# Side-chain swaps in a nanobody against ClpS

The target is a ClpS core domain-containing adaptor protein from the Bacteroidota/Chlorobiota group, and the sequence used may be just one domain of it.

Target sequence: MTSKEIKRKQSGNPGNDSAKDNFLILHNDNVHSFDYVTHALIEICEHTFEQASQCTLITHYKGKCDIKKGGLKALKPLKDALTERNLNATIN

The site comprises a target loop, Asn28 to Ser33, and helical residues including Phe34, Asp35, Phe49 and most of the stretch from Ser53 to Lys62. The binder is a 116-residue nanobody, whose variable loops are called CDR1, CDR2 and CDR3.

Starting binder sequence: QLQLVESGGGLVQAGGSMRLSCAASGSISGLVMGWHRQAPGKQRELVAAIIYAASLYDDSVKGRFTISRDNTKNTVYLQMNSLKVEDTAVYYCARLGKNRFKPAYWGQGTQVTVSS

Here is the predicted structure of the unmutated complex.
Amino acid sequence: MTSKEIKRKQSGNPGNDSAKDNFLILHNDNVHSFDYVTHALIEICEHTFEQASQCTLITHYKGKCDIKKGGLKALKPLKDALTERNLNATIN
Amino acid sequence: QLQLVESGGGLVQAGGSMRLSCAASGSISGLVMGWHRQAPGKQRELVAAIIYAASLYDDSVKGRFTISRDNTKNTVYLQMNSLKVEDTAVYYCARLGKNRFKPAYWGQGTQVTVSS
């Protein structure tokens, strides 16, 4: 017996940026000091010192770090601010 | 010239513990310090790294190994607990400069051998 799929549209993929699973990603560079990157993350992404230090360390050794999760509308200003600091940031 | 001198390696039975030390000839404050290891026939791989209060561990050692440092002694430690035969390797202390362009400085390594 083959059941035809009945799509219930769950309403609501709402347009809330925080409901989307995008990631702001910081990529390693060979230009900036650990302190420079760490402070940028605190100021722009509102990381604690521990979070920022952790992300900076991961970025260095793993090449990149997912530094914040959210919707595109919430993440884009953060990406742009990091880019203005000459950091290599992208959104997936 | 910064020098890194590892100590504390040796032979230990599986399930045992060992503490490695890395004495630096100069200040390590504000630098990334770490431990890597190289098992026979394998590439050197990161074990643990530390800067300020942040630390990073390879998944294979998380929960068993603890990296720490004492900036007043310019020394980095690796406490290794619940050792496994797979942890057998030469362990190297490493340092990166404040300028992330600089190559890592490596010590000569200390052998850790875990017997069953």
């Amino acid at each position: 017996m083959t059941s035809k799929e009945i799509k219930r549209k769950q309403s609501g993929n709402p347009g809330n940026d925080s409901a989307k699973d995008n990631f702001l990603i910081l990529h390693n560079d060979n230009v900036h000091s650990f302190d420079y990157v760490t402070h940028a993350l605190i100021e722009i992404c509102e990381h604690t010192f521990e979070q920022a230090s952790q992300c900076t360390l991961i970025t260095h050794y793993k090449g990149k770090c997912d530094i914040k999760k959210g919707g595109l509308k919430a993440l884009k200003p953060l990406k742009d601010a990091l880019t203005e600091r000459n950091l290599n940031a992208t959104i997936n | 010239q910064l020098q890194l001198v590892e100590s504390g390696g040796g032979l230990v039975q599986a399930g045992g513990s060992m503490r490695l030390s890395c004495a630096a000839s100069g200040s390590i404050s504000g630098l990334v310090m770490g431990w890597h290891r190289q098992a026979p026939g394998k590439q050197r791989e990161l074990v643990a790294a530390i800067i300020y209060a942040a630390s990073l561990y390879d998944d294979s050692v998380k929960g068993r190994f603890t990296i720490s440092r004492d900036n007043t002694k310019n020394t980095v430690y690796l406490q290794m607990n619940s050792l496994k035969v797979e942890d057998t390797a030469v362990y190297y202390c490493a340092r990166l400069g404040k300028n992330r362009f600089k190559p890592a400085y490596w010590g000569q390594g200390t052998q850790v051998t875990v017997s069953s």

All structures and binding effects described here come from computation, and none has been measured. Each design is made from the running best, initially the starting sequence, and compared with it. Swaps are carried forward only where stated.

## S55Q/L56E

In the binder's CDR2, Ser55 makes a backbone hydrogen bond to target Gln54, while Leu56 rests on target Leu57, Ile58, Tyr61 and Lys62. What happens with glutamine and glutamate in their places?

Prediction: The pair is disfavored by the calculation. No reliable pose emerges, but a charge probably suits this largely nonpolar patch less well than leucine does.

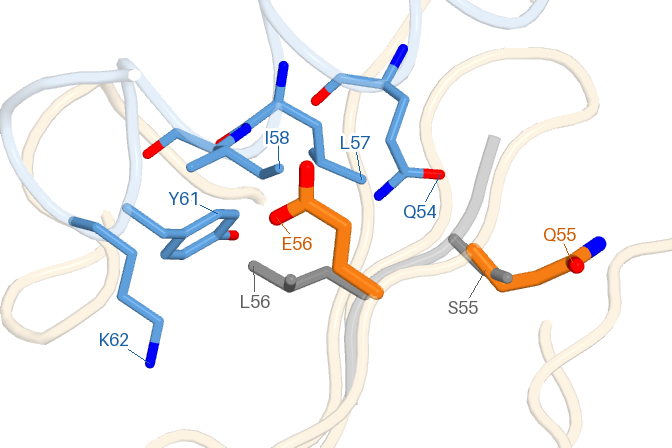
S55Q/L56E overlaid on the earlier pose, with old side chains gray, new ones orange, and target Gln54, Leu57, Ile58, Tyr61 and Lys62 blue. Only one of the repeated predictions is pictured each time, with dashes for its possible hydrogen bonds; the discussion ignores those that don't recur across predictions.

## R100F/F101G

Arg100 in CDR3 hydrogen-bonds to target Asn28 and the backbone of Asp29 and His32, and touches Phe34. Binder Phe101 lies against target Asn30 and Val31. How do phenylalanine at 100 and glycine at 101 compare?

Prediction: The modelled interface improves, and this design becomes the running best. Phe100 packs against target Phe34, Thr56 and His60, while Gly101 only grazes target Asn30. Burying the ring may repay the lost hydrogen bonds, though neither swap can be credited alone.

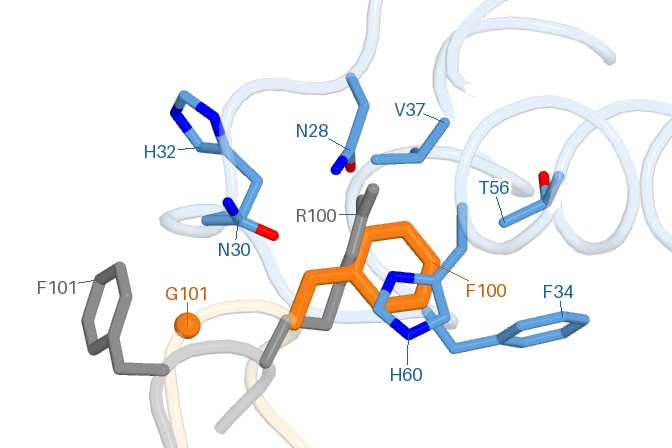
R100F/F101G beside target Asn28, Asn30, Phe34, Thr56 and His60.

## F100V/G101Y

Binder Phe100 now meets target Phe34, Thr56 and His60, and Gly101 skims target Asn30. What if valine takes the first position and tyrosine the second?

Prediction: Predicted binding is reduced. The binder cannot be placed with confidence. Valine may be too short to fill the phenylalanine's space, and a ring next door apparently does not compensate.

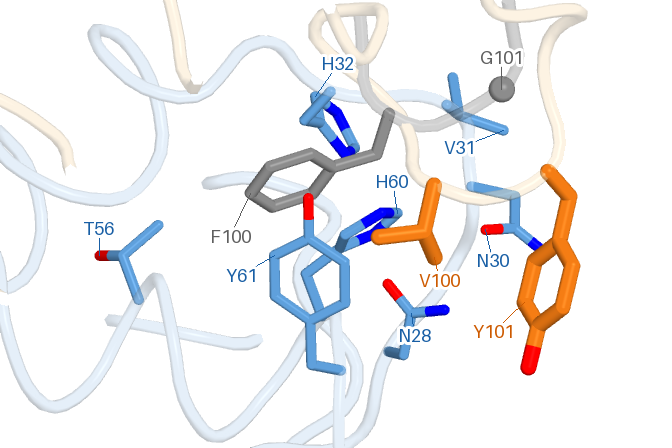
F100V/G101Y overlaid on the earlier pose, near target Asn30, Val31, Thr56 and His60.

## Y52I/L56K

In CDR2, Tyr52 touches target Phe34 and Phe49, and Leu56 covers target Leu57, Ile58, Tyr61 and Lys62. How do isoleucine and lysine fare?

Prediction: The design badly underperforms in silico. Its pose is uncertain, but losing aromatic packing while bringing a charge close to nonpolar side chains and target Lys62 could explain the drop.

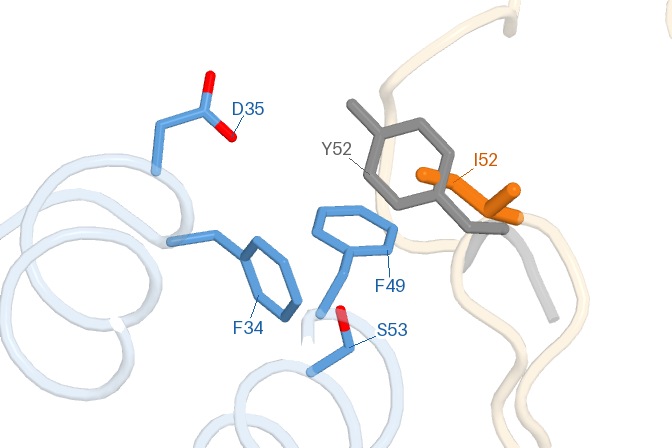
Y52I overlaid on the earlier pose, with target Phe34, Asp35, Phe49 and Ser53.

## I51F/S55T

Ile51 of CDR2 contacts target Phe34 and Leu57, and binder Ser55 has its backbone hydrogen bond to target Gln54. What follows from phenylalanine and threonine here?

Prediction: Predicted binding is greatly improved, and both swaps enter the running best. Phe51 keeps the old contacts and reaches target Ser53 and Thr56, while Thr55 retains the hydrogen bond. Elsewhere, binder Leu96 gains target Tyr61, and Phe100 gains target Asn28 and Asp29. The larger ring plausibly fills space between the helices, although threonine's share is not isolated.

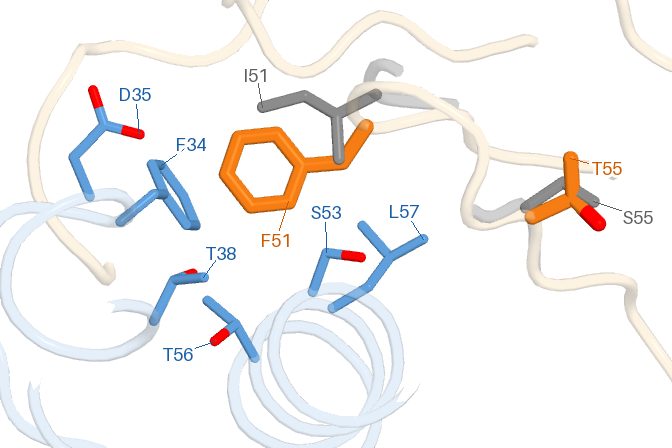
I51F/S55T among target Phe34, Ser53, Thr56 and Leu57.

## A49Y/K98E

Ala49 in CDR2 sits against target Tyr61, and Lys98 in CDR3 shares a backbone-to-backbone hydrogen bond with target Phe34. What comes of enlarging the first and reversing the charge of the second?

Prediction: The pair is predicted to be strongly deleterious. Both contacts persist, but the binder's framework Leu46 loses target Tyr61. The new tyrosine may crowd that area, or glutamate may be unwelcome near the target's acidic residues.

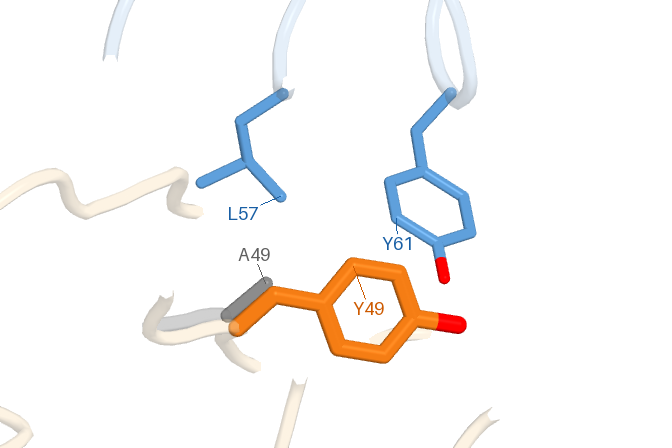
A49Y with target Leu57 and Tyr61.

## I50L/G97R

Ile50 in CDR2 only brushes target Leu57, as Gly97 in CDR3 does target Phe34. What is the effect of leucine and arginine?

Prediction: Predicted binding is essentially unchanged, so the running best stays. Both new residues remain at the margin of the interface, which may be why they are tolerated.

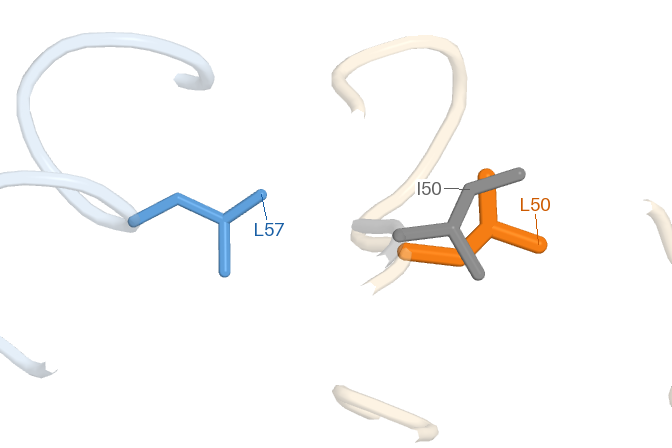
I50L next to target Leu57.

## V32N/F51L

Val32 in CDR1 contacts target Phe34 and Tyr61, while binder Phe51 meets target Phe34, Ser53, Thr56 and Leu57. How does the interface respond to asparagine and leucine?

Prediction: The modelled interface deteriorates sharply. Asn32 loses target Tyr61, and Leu51 loses target Ser53. A polar amide and a smaller hydrophobic group probably cover this nonpolar surface less completely.

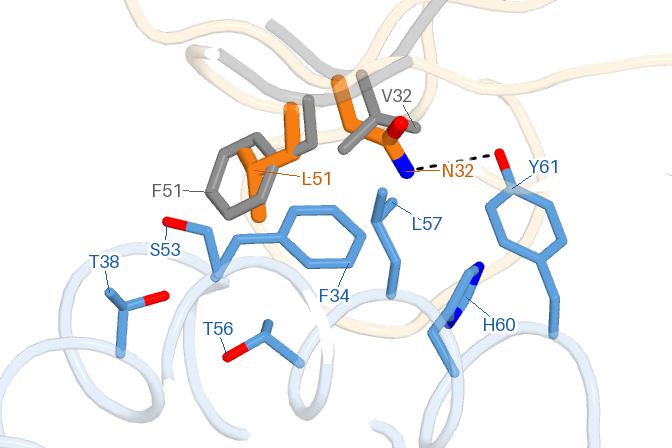
V32N/F51L with target Phe34, Ser53, Leu57 and Tyr61.

## Y52R/T55D

Binder Tyr52 leans on target Phe49, and Thr55 makes the backbone hydrogen bond to target Gln54. What happens when both become charged?

Prediction: The calculation disfavors this design. Arg52 keeps target Phe49 and forms a salt bridge with target Asp35, and Asp55 keeps the hydrogen bond. Binder Ala53 gains target Phe49, but Leu96 loses target Tyr61. The salt bridge may not repay the cost of drawing charged groups out of water.

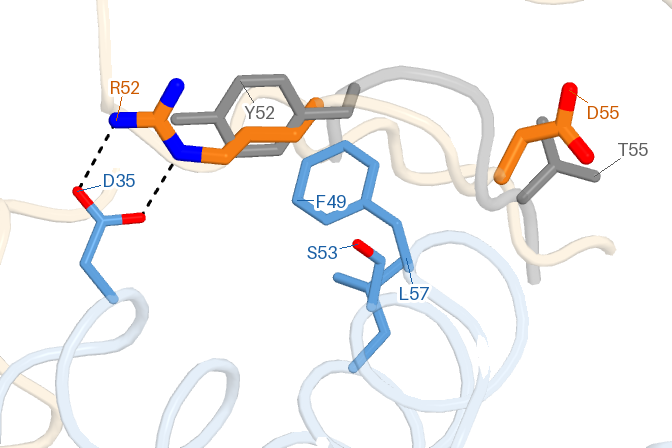
Y52R/T55D near target Asp35, Phe49, Ser53 and Leu57.

## Y52G/L56V

Binder Tyr52 contacts target Phe49, and Leu56 spans target Leu57, Ile58, Tyr61 and Lys62. What do glycine and valine do here?

Prediction: Predicted binding is much reduced. Gly52 has no lasting contact, Val56 keeps only target Tyr61 and Lys62, and Phe51 loses target Thr56. Target Lys62 gains a backbone hydrogen bond with binder Tyr57 and a salt bridge with binder Asp59, but these seem unable to replace the lost packing.

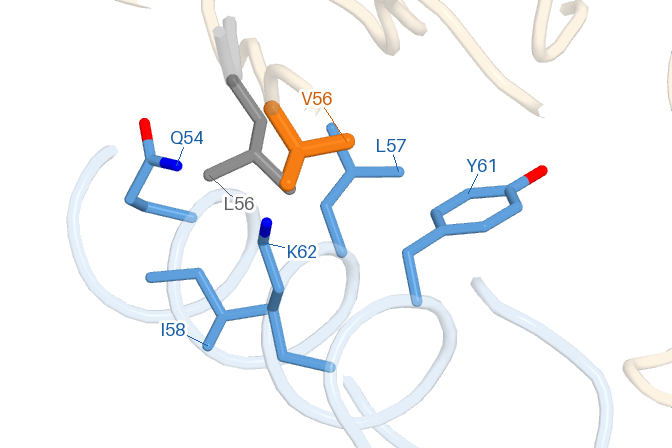
L56V with target Gln54, Leu57, Ile58, Tyr61 and Lys62.

## F100Y

In the running best, Phe100 lies among target Asn28, Asp29, Phe34, Val37, Thr56 and His60, and its backbone hydrogen-bonds to that of target His32. Does adding a hydroxyl matter?

Prediction: The swap is predicted to be neutral and is not kept. Tyr100 preserves the packing and adds target Asn30, but lacks the backbone bond. The shared aromatic ring seems to be what counts.

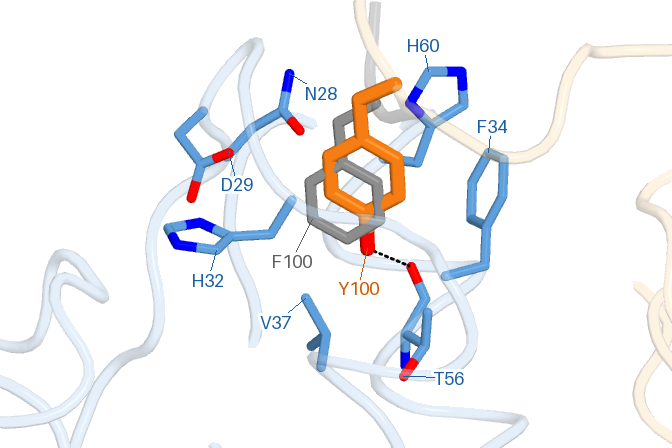
F100Y among target Asn28, Asp29, His32, Phe34 and His60.

## A54G

Ala54 in CDR2 nestles against target Ser53 and Gln54. What is the result of removing its methyl group?

Prediction: This single swap is strongly disfavored by the calculation. There is no dependable pose to inspect. Glycine may both remove a snug contact and make the loop more flexible, raising the cost of holding it in place.

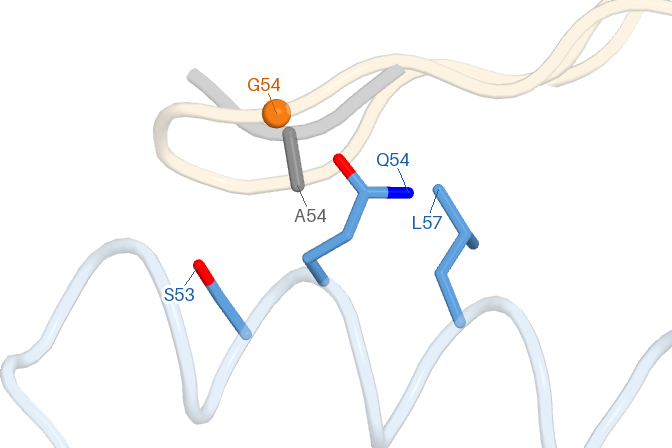
A54G overlaid on the earlier pose, beside target Ser53, Gln54 and Leu57.

## K102D

Lys102 in CDR3 has no persistent contact with the target. What does reversing its charge do?

Prediction: The design far outperforms the running best in silico and replaces it. Asp102 makes no persistent contact either, while binder Asn99 gains target Ser33 and Phe100 loses target His60. These contacts do not explain so large a gain, though loop shape or longer-range electrostatics might.

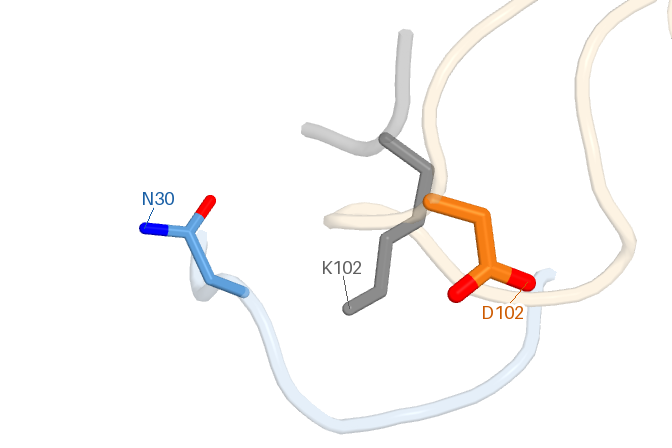
K102D with target Asn30.

## G97L

Binder Gly97 makes only glancing contact with target Phe34. How does leucine compare?

Prediction: The swap is predicted to be deleterious. Leu97 scarcely reaches target Phe34 either, so the contacts offer no explanation. Size alone is an unlikely cause, since arginine is tolerated here alongside I50L.

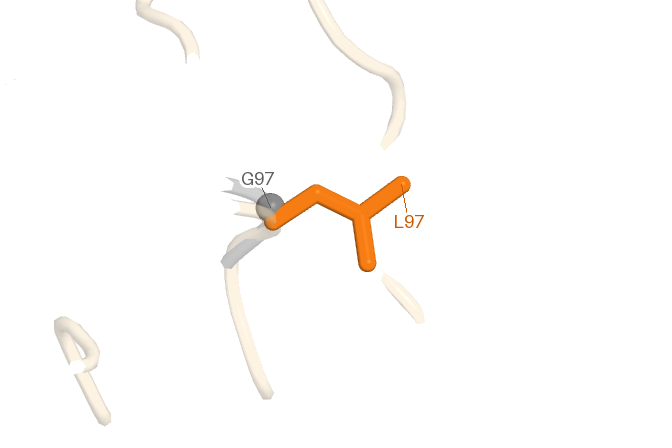
G97L, with no target residue near enough to be drawn.

## F51H/L96F

Binder Phe51 packs against target Phe34, Ser53, Thr56 and Leu57, and Leu96 in CDR3 against target Phe34, His60 and Tyr61. What if they become histidine and phenylalanine?

Prediction: The modelled interface deteriorates markedly. His51 keeps only target Phe34 and Leu57, and Phe96 only target Tyr61. Binder Val32 and Ala49 lose target Tyr61, and Tyr52 loses a hydrogen bond it makes to target Asp35 in the running best, although Phe100 gains target Asn30 and His60. Histidine may be too small and polar, and the rigid ring at 96 may displace its neighbors.

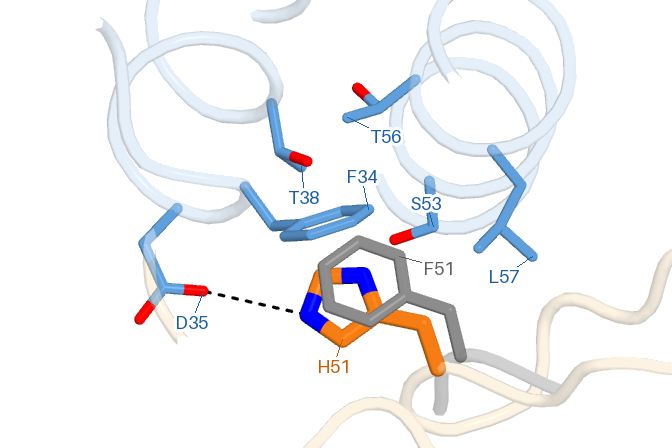
F51H with target Phe34, Ser53, Thr56 and Leu57.

## F51V

Binder Phe51 bridges target Phe34 and the helix carrying Ser53, Thr56 and Leu57. How does valine perform as the only swap?

Prediction: It underperforms in silico. Val51 no longer reaches target Ser53 or Thr56. Binder Leu96 and Lys98 lose their contacts with target Phe34, and Asn99 loses target His32, while Tyr52 gains target Phe34 and Phe100 gains target Asn30 and His60. This isolated swap supports the idea that position 51 benefits from phenylalanine's reach.

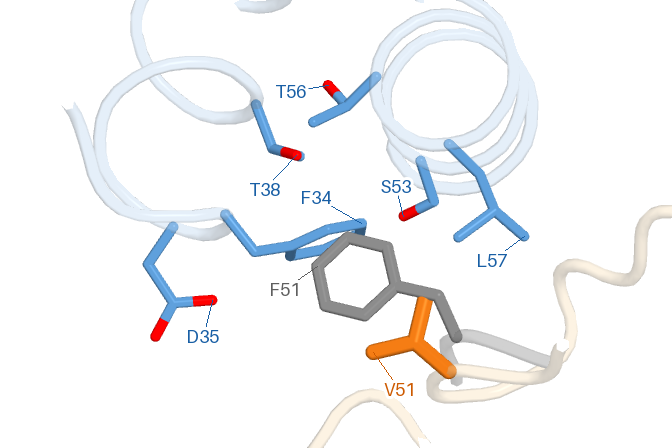
F51V near target Phe34, Ser53, Thr56 and Leu57.

## L56V/L96F

Binder Leu56 touches target Leu57, Ile58, Tyr61 and Lys62, and Leu96 touches target Phe34, His60 and Tyr61. What happens when the first shrinks and the second grows?

Prediction: Predicted binding is reduced. Val56 loses target Ile58, Phe96 retains only target Tyr61, and Tyr52 loses its bond to target Asp35. Binder Tyr57 and Asp59 gain polar links to target Lys62, and Phe100 regains target His60. Both replacements are hydrophobic, so shape is the likelier problem.

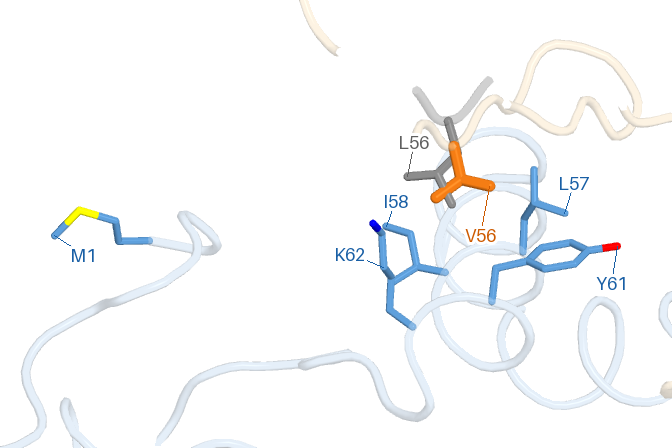
L56V beside target Leu57, Ile58, Tyr61 and Lys62.

## V32L/G97A

Binder Val32 rests on target Phe34, Leu57 and Tyr61, while Gly97 grazes target Phe34. What does an extra carbon at each position do?

Prediction: The calculation strongly disfavors the pair. Leu32 loses target Tyr61, and Ala97 stays marginal. Binder Leu96 loses target Phe34 and His60, and Asn99 loses target His32, suggesting that one or both swaps shift CDR3.

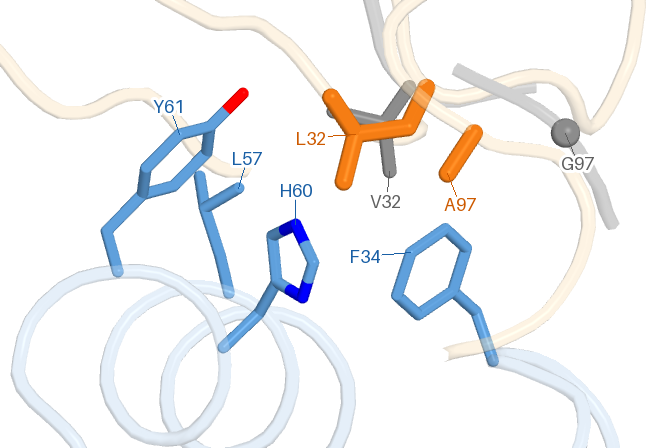
V32L/G97A with target Phe34, Leu57, His60 and Tyr61.

## G101Q

Binder Gly101 lightly touches target Asn30. What does glutamine bring?

Prediction: The modelled interface deteriorates. Gln101 packs against target Asn30, but Phe100 loses target Asp29. A side chain here may keep the neighboring ring from settling as well as glycine allows.

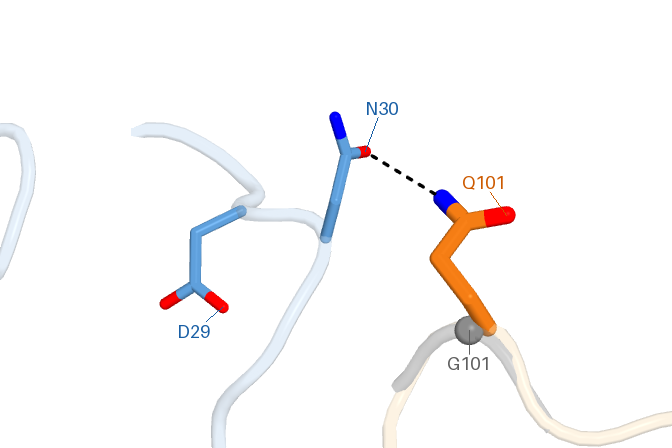
G101Q next to target Asp29 and Asn30.

## The resulting design

The best design overall carries I51F/S55T/R100F/F101G/K102D. It far outperforms the start in silico, and its interface is predicted with confidence.

Final binder sequence: QLQLVESGGGLVQAGGSMRLSCAASGSISGLVMGWHRQAPGKQRELVAAIFYAATLYDDSVKGRFTISRDNTKNTVYLQMNSLKVEDTAVYYCARLGKNFGDPAYWGQGTQVTVSS

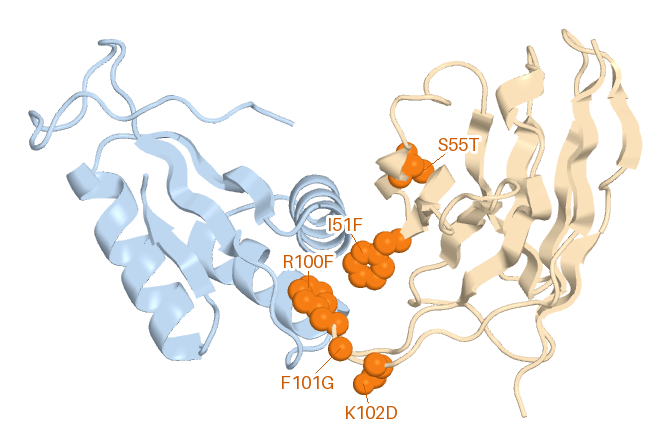
The final complex, with the target pale blue, the binder pale orange and side chains that differ from the start as orange spheres.

## What this target wants from a binder

The predictions favor closely fitted nonpolar packing around target Phe34, Thr56, Leu57 and Tyr61. On the binder, that means phenylalanine at 51 and an aromatic ring at 100, either phenylalanine or tyrosine, with glycine at 101. Alanine at 54 is strongly preferred to glycine, and aspartate at 102 to lysine, the latter for reasons the contacts leave open.

The calculation also favors keeping binder Val32, Ala49, Leu56 and Leu96 around target Tyr61, and Tyr52 against target Phe49 and Asp35, though this evidence comes from paired swaps. Backbone hydrogen bonds at binder positions 55, 98 and 100 supplement the packing.

The predictions argue against shrinking binder positions 51, 52, 54 or 56, putting polar or charged groups at 32, 51 or 56, and adding bulk at 32, 49, 96 or 101. Leucine at 97 is disfavored too. Designs that gain a salt bridge while giving up nonpolar contacts consistently underperform in silico.